Biochemist: The target is a Bacteroidota cAMP-binding domain, from CRP or a regulatory subunit of cAMP-dependent protein kinases.

Target sequence: MRIIDYLKSLYPINDEVEFFFAKMAETKSYSKGEIIFSPDSYLRHVYFIESGFTRIYYNKGDRDVTHYFFGPDTFGTGIESLFYQKPSVFGFQALSDTVVMAIPFLAIKELAETNITMNHIIQKILLDSLISFSRRFYNMQFETASERYQSLMLENPALFQQATLGHIASYLGVSQQTLSVIRGLK

Starting minibinder: MEEAMRIVRHIERILEGIKQLIKELSGNEDYEFEDDVFESHLYDFEGQLAFLLVLLKNQQQMEQQQ

Folding the sequences together gives this model.
Amino acid sequence: MRIIDYLKSLYPINDEVEFFFAKMAETKSYSKGEIIFSPDSYLRHVYFIESGFTRIYYNKGDRDVTHYFFGPDTFGTGIESLFYQKPSVFGFQALSDTVVMAIPFLAIKELAETNITMNHIIQKILLDSLISFSRRFYNMQFETASERYQSLMLENPALFQQATLGHIASYLGVSQQTLSVIRGLK
Amino acid sequence: MEEAMRIVRHIERILEGIKQLIKELSGNEDYEFEDDVFESHLYDFEGQLAFLLVLLKNQQQMEQQQ
């Protein structure tokens, strides 16, 4: 959905907030496989996904590891890099043809200092994100790889058409060979 | 207001704990694959909590000027 319609679904917004996004948000398109930003980049933007599928990943030696998948109506970025102004641990990659709204992080932060509506909206977005990431952390600690696979398939079946087996395997914390076994036992 | 300050203090403790864990893991050369996944989540949580903390403090300041 469009970013403004998404924000209205979360919180009543005023004209100042609508004007901010109309002025500051920039539409960008990415093709399947395109890197939106790479690890070690200095980030300036947060990205709202209007359409398509993406992943956040990091490198461990010579291998890449999928940290999280993001579909439509979500925000993706390396928030640690934006907040502390240091190179991002994470990269961000389109897994399908993707349309995003790129919004300058500093502009968001500055508006939230003086606009209580913007402040509450960002709090809501962060809380929802923290809940989602806590659930993933819980699943990594307390679920088997097979259980994590089943949960991912049920919650996001479209992802299996967009991501490679390598991306899924690294997300689940297993090798591609182990993933093939888990899929065969179904 | 007092509830908001309690939440802020609690988040500050969590954030300090996360920073300490990151420091301990970054100094450990015997990491397993699972430790890398854990460390990446700590970086992400640190950034999100730090921004949330700023927002809560800003909210408190705006409310006190009423």
């Amino acid at each position: 959905m469009r970013i403004i319609d998404y924000l209205k679904s979360l919180y009543p917004i005023n004209d100042e907030v609508e004007f901010f996004f109309a002025k500051m948000a920039e539409t960008k398109s990415y093709s399947k496989g395109e890197i939106i930003f790479s690890p070690d980049s200095y980030l300036r933007h947060v990205y709202f996904i209007e359409s398509g599928f993406t992943r956040i990943y990091y490198n461990k030696g010579d291998r890449d590891v999928t940290h999280y998948f993001f579909g439509p109506d979500t925000f993706g970025t390396g928030i640690e890099s934006l907040f502390y102004q240091k190179p991002s641990v994470f990269g961000f990659q389109a897994l399908s043809d993707t349309v995003v709204m790129a919004i300058p992080f500093l502009a968001i932060k500055e508006l939230a200092e003086t606009n209580i509506t913007m402040n509450h909206i960002i709090q809501k977005i962060l809380l929802d994100s923290l809940i989602s990431f806590s659930r993933r952390f819980y699943n990594m600690q307390f679920e088997t790889a097979s259980e994590r696979y089943q949960s991912l398939m049920l919650e996001n079946p479209a992802l299996f058409q967009q991501a490679t087996l390598g991306h899924i395997a690294s997300y689940l914390g297993v090798s591609q060979q182990t993933l093939s076994v888990i899929r065969g036992l179904k | 207001m007092e509830e908001a300050m309690r939440i802020v203090r609690h988040i500050e403790r969590i954030l300090e704990g996360i920073k300490q864990l990151i420091k301990e893991l970054s100094g450990n050369e015997d990491y397993e694959f699972e430790d890398d996944v854990f460390e990446s989540h700590l970086y992400d949580f640190e950034g999100q909590l730090a921004f949330l903390l700023v927002l809560l403090k800003n909210q408190q300041q705006m409310e006190q000027q009423q």

Structural biologist: Every structure and outcome here reflects a computed view of the interface, not a laboratory measurement.

Biochemist: The first round is S40→F/L49→V. Binder S40 touches target Y58 and F90 and hydrogen-bonds to H67, while binder L49 meets target L130. Is it correct to say this variant outperforms the start?

Structural biologist: No, predicted binding is on par, so the start remains the template, our best design so far. The phenylalanine adds target V89 but gives up the H67 bond, and the valine still reaches L130. The gains and losses may cancel.

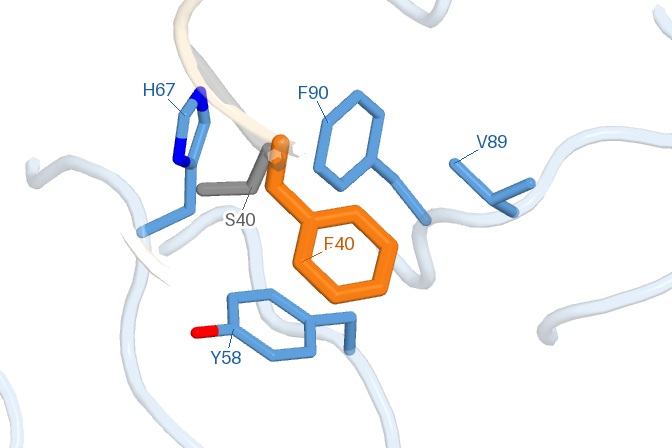
S40→F, with the old side chain gray, the new one orange, and target Y58, H67, V89 and F90 blue. Dashes in these pictures mark polar contacts in a single prediction; the discussion ignores those that don't recur across predictions.

Biochemist: Binder F33 rests on target G173, and binder D44 hydrogen-bonds to target H67 beside F90 and F133. Could F33→V/D44→H weaken the interaction?

Structural biologist: Unlikely; it is predicted to stay similar, and the template stands. The valine only grazes the target, but the histidine keeps the aspartate's partners, including the H67 bond. That suggests position 44 can do without a negative charge.

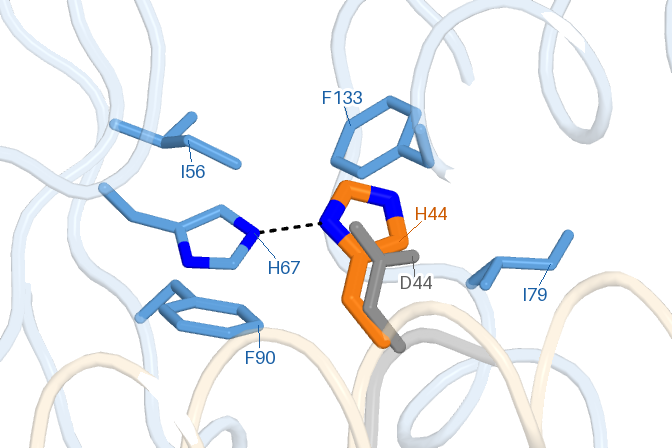
D44→H among target H67, F90 and F133.

Biochemist: Binder G47 hardly reaches target I79 and E80. Would you expect G47→H to loosen the binder's hold?

Structural biologist: No, the modelled hold is unchanged, so we keep glycine. Histidine lies against target E80 and Y84, but hydrogen bonds to target Y58 and H67 disappear elsewhere, perhaps offsetting the added contact.

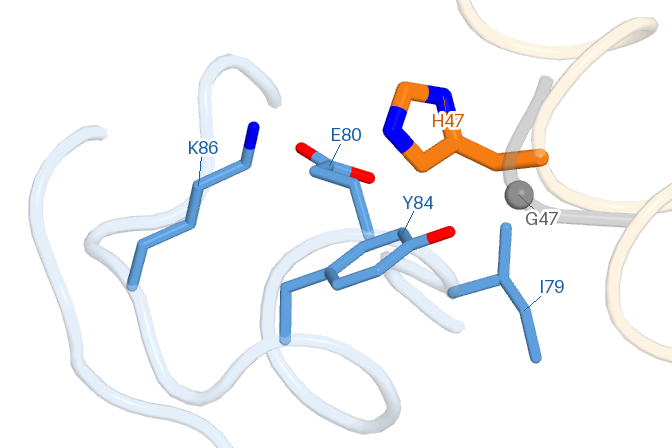
G47→H near target I79, E80 and Y84.

Biochemist: Binder M62 lies across target E113 through I116, plus N119. Imagine a version differing only by M62→S. How would its affinity compare?

Structural biologist: Predicted affinity is comparable, and the template stays. Serine makes no lasting contact with the target, so the methionine's packing near the helix end probably contributes little.

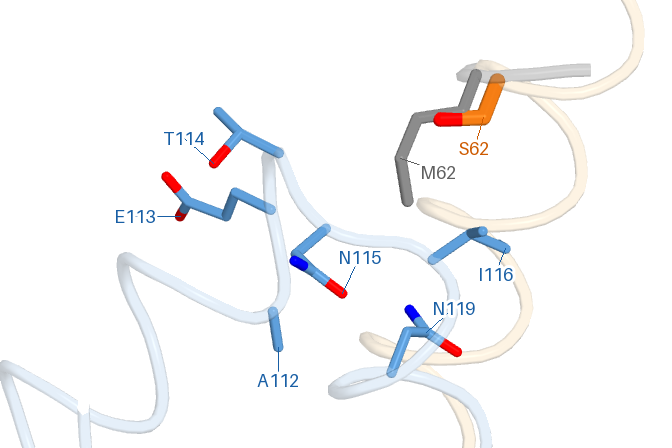
M62→S beside target E113, T114, I116 and N119.

Biochemist: Binder L52 leans on target Q123. Is this a worse binder after L52→M?

Structural biologist: No, it is predicted to bind about the same, and leucine stays. Methionine extends to target L126 and L127 as well, but either hydrophobic side chain seems adequate for this patch.

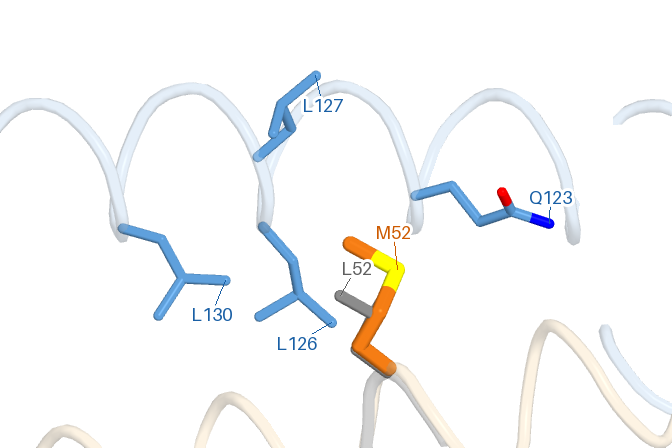
L52→M with target Q123, L126 and L127.

Biochemist: Binder F38 sits against target F137. Does the F38→V variant bind less well than the template?

Structural biologist: No, just as well in the prediction, though we don't carry it forward. Valine still touches target F137, suggesting that a small nonpolar group can stand in for the ring.

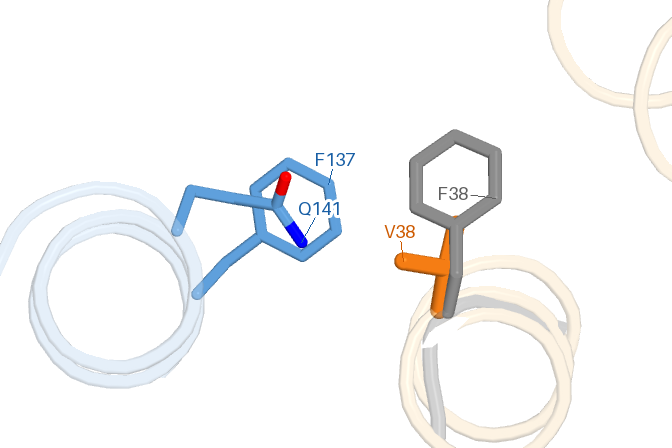
F38→V near target F137 and Q141.

Biochemist: Binder L55 nestles among target N119, I122 and Q123, with a backbone hydrogen bond to N119. Is it correct to say L55→F outperforms the template?

Structural biologist: No, it is predicted to underperform, so leucine stays. Phenylalanine keeps the backbone bond and target I122, and reaches A112 and L126, but leaves Q123. The larger, rigid ring probably crowds the site, since binder F51 also loses its contact with target I122.

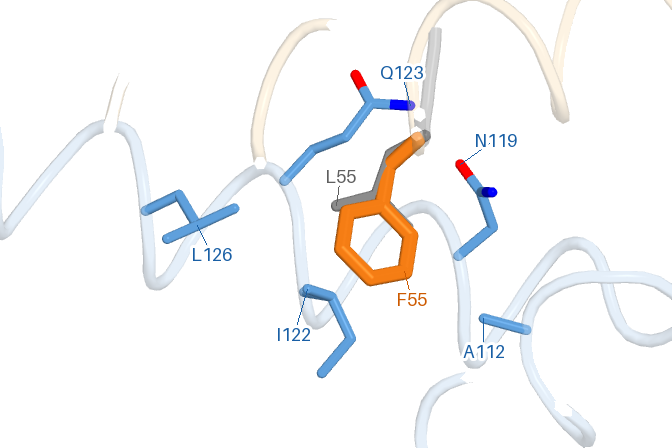
L55→F among target A112, N119, I122, Q123 and L126.

Biochemist: Binder H41 touches target H67, R136 and F137. Could H41→L weaken the interaction?

Structural biologist: Unlikely; it is predicted to strengthen it, and this variant becomes the template. Leucine settles against target F133 and F137, whose rings probably prefer a nonpolar neighbor to a polar imidazole. The binder's first helix also gains contacts, with I7, I11 and I18 meeting target L127, L130 and F137, respectively.

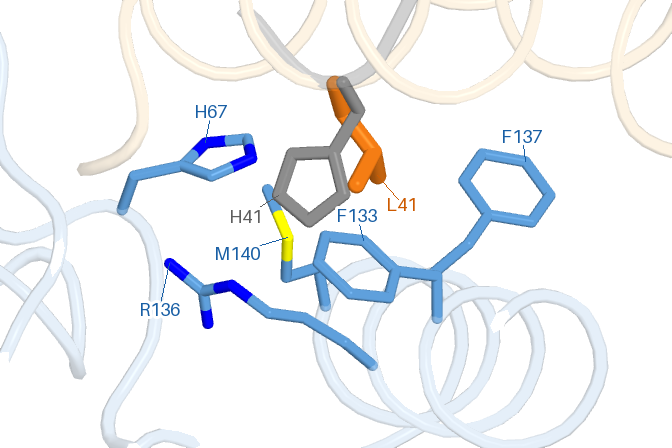
H41→L beside target H67, F133, R136 and F137.

Biochemist: Binder L41 now lies on those two rings, while binder G47 still only skims target I79 and E80. Would you expect L41→S/G47→L to loosen the hold?

Structural biologist: Yes, the predicted hold loosens greatly, and we keep neither mutation. The new leucine contacts target I79, E80 and Y84, but serine loses target F133, and hydrogen bonds to Y58 vanish elsewhere. A small polar group plausibly covers the aromatic patch poorly, although the pair doesn't tell us which mutation is responsible.

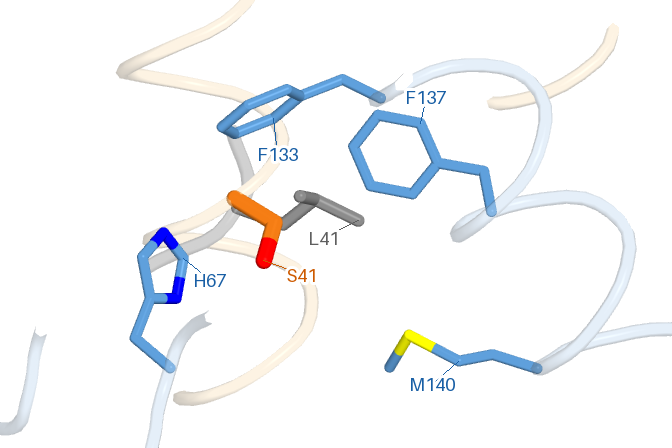
L41→S with target F133, F137 and M140.

Biochemist: Binder F45 contacts target L130, F133 and S134. Imagine changing only F45→Y. How would affinity compare?

Structural biologist: Computed affinity is roughly unchanged, so the template stands. Tyrosine keeps those partners, adds target F137 and hydrogen-bonds to S134. The new bond may only repay the cost of taking the hydroxyl out of water.

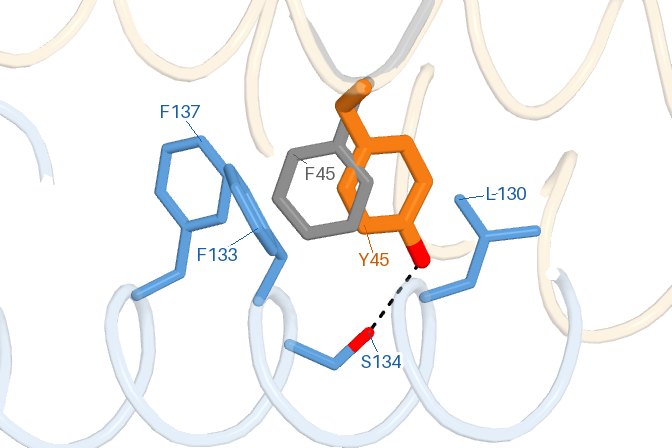
F45→Y against target L130, F133, S134 and F137.

Biochemist: Next is F45→I/L52→Q. Binder F45 has the same three partners, and binder L52 touches target Q123 and L127. Is the result a worse binder?

Structural biologist: Yes, it is predicted to bind far worse, and both mutations are dropped. Isoleucine retains only target F133, glutamine meets only L126, and binder I7, I11 and I18 lose target contacts. Shorter reach at 45, polarity at 52, or both could disrupt the hydrophobic face.

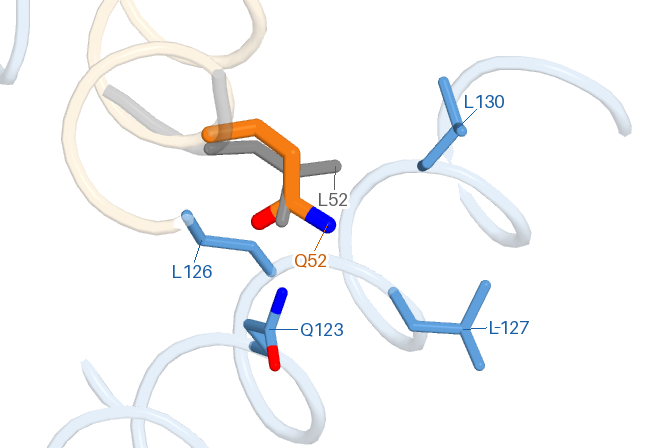
L52→Q near target Q123, L126 and L127.

Biochemist: Binder E34 forms a salt bridge with target K60. Binder Q59 touches target I116 and hydrogen-bonds to H120 and Q123. Does E34→V/Q59→H bind less well?

Structural biologist: Yes, less well by prediction, so the template stays. Valine cannot form the salt bridge and scarcely meets the target, while histidine keeps target I116 and Q123 but loses H120. Either missing polar interaction could account for the decline.

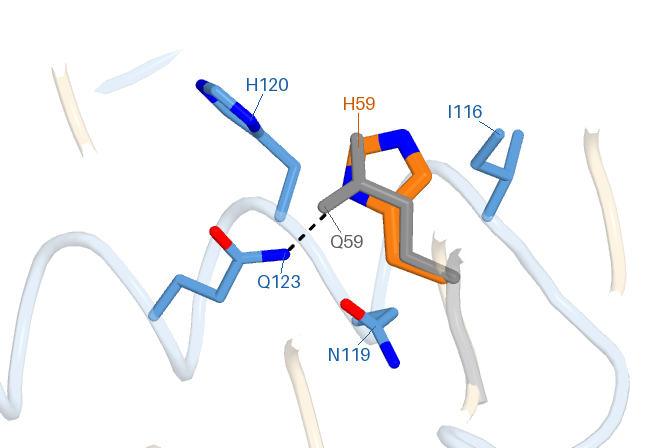
Q59→H beside target I116, H120 and Q123.

Biochemist: In this template, binder F33 lies against target M140, R148, L172 and G173. Is it correct to say F33→G outperforms it?

Structural biologist: No, predicted performance is on par, and we retain phenylalanine. Glycine makes a backbone-to-backbone hydrogen bond with target G173, and binder N28 bonds to the backbone of target M140 and E143. These may compensate for the missing ring.

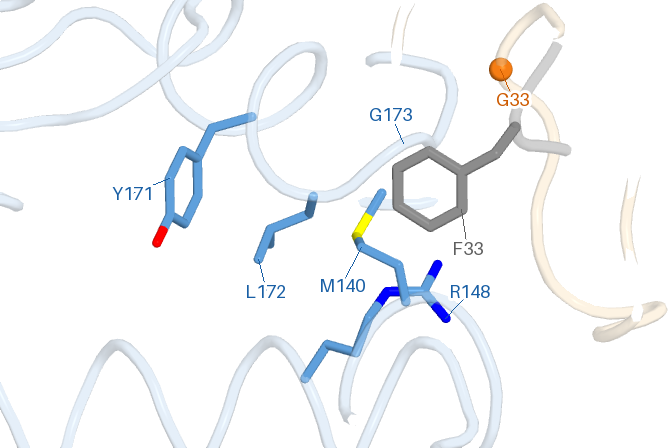
F33→G with target M140, R148, L172 and G173.

Biochemist: Could F33→L, replacing that same ring and its contacts, weaken the interaction?

Structural biologist: Unlikely; modelled binding stays similar, and the template is unchanged. Leucine keeps target M140, R148 and G173. Together with the valine and glycine variants, this suggests a permissive position.

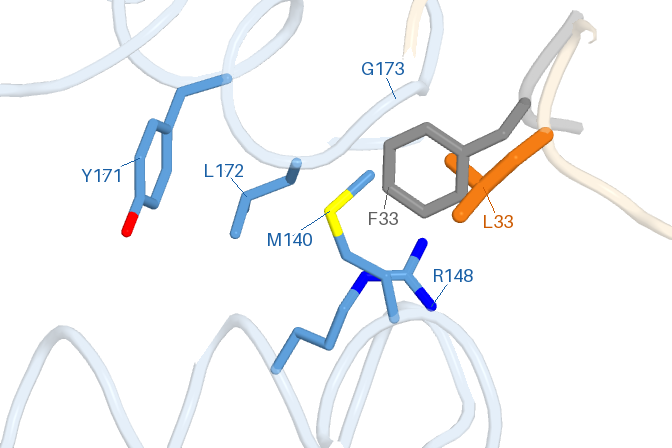
F33→L near target M140, R148, L172 and G173.

Biochemist: Binder E32 only brushes target A145, R148 and G173. Would you expect E32→N to loosen the hold?

Structural biologist: No, the predicted hold is about the same, and glutamate stays. Asparagine finds no stable partner, so there is probably little at stake locally. Some contacts from the binder's first helix also disappear, and the structure doesn't explain why that costs nothing.

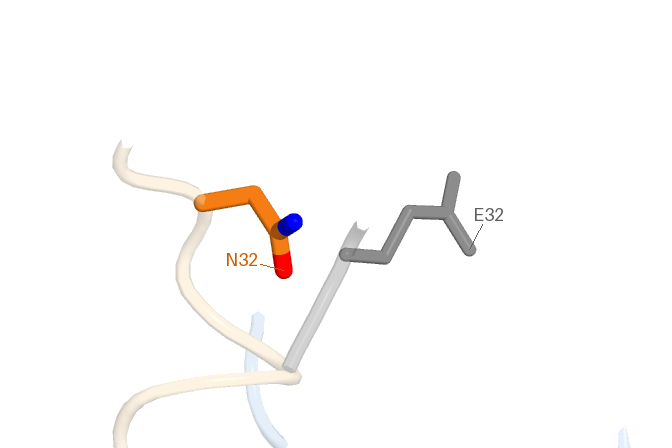
E32→N, with the old binder laid onto the new pose and no target residue close enough to draw.

Biochemist: Binder I14, in the first helix, touches target F137, and binder F45 meets target L130, F133 and S134. Imagine a version with I14→D/F45→M. How would its affinity compare?

Structural biologist: Predicted affinity is much higher, and this becomes the template. Aspartate keeps target F137 and hydrogen-bonds to S134, while methionine stays on L130 and F133. Binder H10 also bonds to target S134, and binder I7 gains target I131. Flexible methionine may leave room for polar groups on the first helix to reach the serine, but neither mutation appears alone, so the credit belongs to the pair.

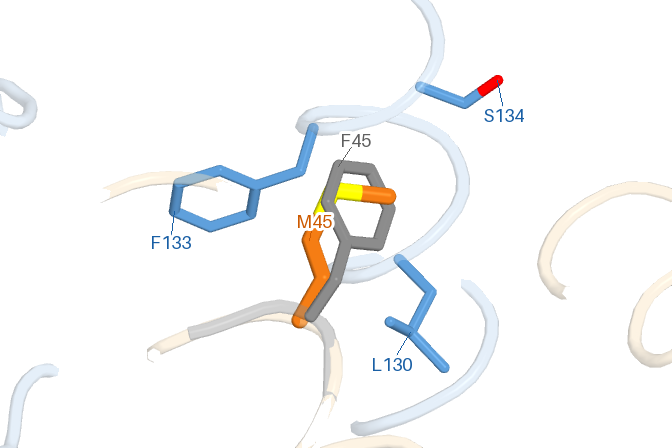
F45→M beside target L130, F133 and S134.

Biochemist: Binder D35 has no persistent contact with the target. Is this a worse binder after D35→V?

Structural biologist: No, it is predicted to bind better, and we carry it forward. Valine has no regular partner either, so direct contacts don't explain the gain. Nearby, binder D36 and E39 gain salt bridges to target R63 and K60, while binder E32 and E34 lose theirs to target R148 and K60. Removing one charge from this acidic stretch may let it settle differently.

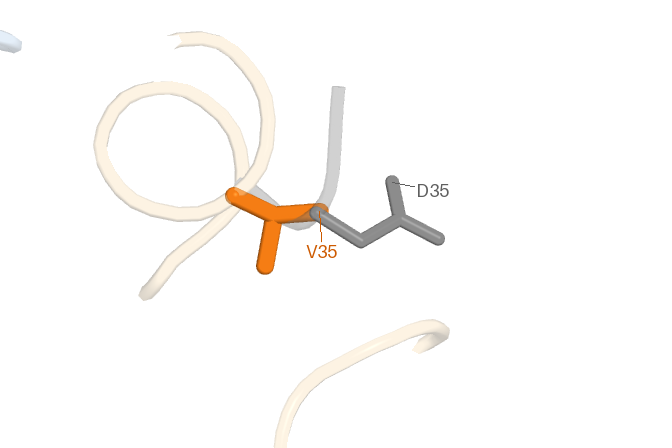
D35→V, with no target residue close enough to draw.

Biochemist: Which design comes out best overall?

Structural biologist: The one carrying I14→D/D35→V/H41→L/F45→M, which is predicted to bind far better than the start, with a confidently modelled interface.

Its sequence: MEEAMRIVRHIERDLEGIKQLIKELSGNEDYEFEVDVFESLLYDMEGQLAFLLVLLKNQQQMEQQQ

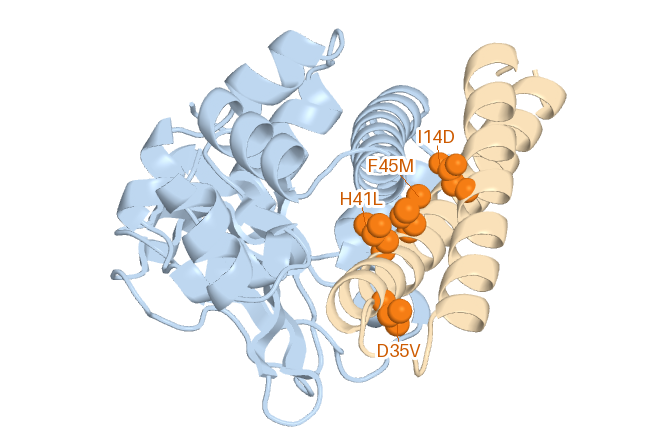
The whole final complex, with the target pale blue, the binder pale orange and the side chains that differ from the start as orange spheres.

Biochemist: What does this target want from a binder?

Structural biologist: The predictions favor a hydrophobic face along the target's helical surface from I122 to F137. On the binder, that means leucine at 41, leucine or methionine at 52, and leucine rather than phenylalanine at 55. Binder F51 lies against target F83, F105, I122 and L126, and binder I7, I11 and I18 broaden the face, though no round varies them. Methionine at 45 is favored together with aspartate at 14, which gives target S134 a polar partner.

Around that core, the modelled interface has hydrogen bonds from binder S40 and D44 to target H67, binder Q48 to target S129, and binder Q59 to target Q123. Acidic binder residues face target K60 and R63, although valine is favored over aspartate at 35. Binder positions 32, 33, 38 and 62 appear forgiving.

The predictions argue against serine at 41 combined with leucine at 47, isoleucine at 45 with glutamine at 52, and valine at 34 with histidine at 59. Extra contacts alone often bring no predicted gain. What they favor is nonpolar side chains sized to fit the core, with hydrogen-bonding partners for the polar target residues around it.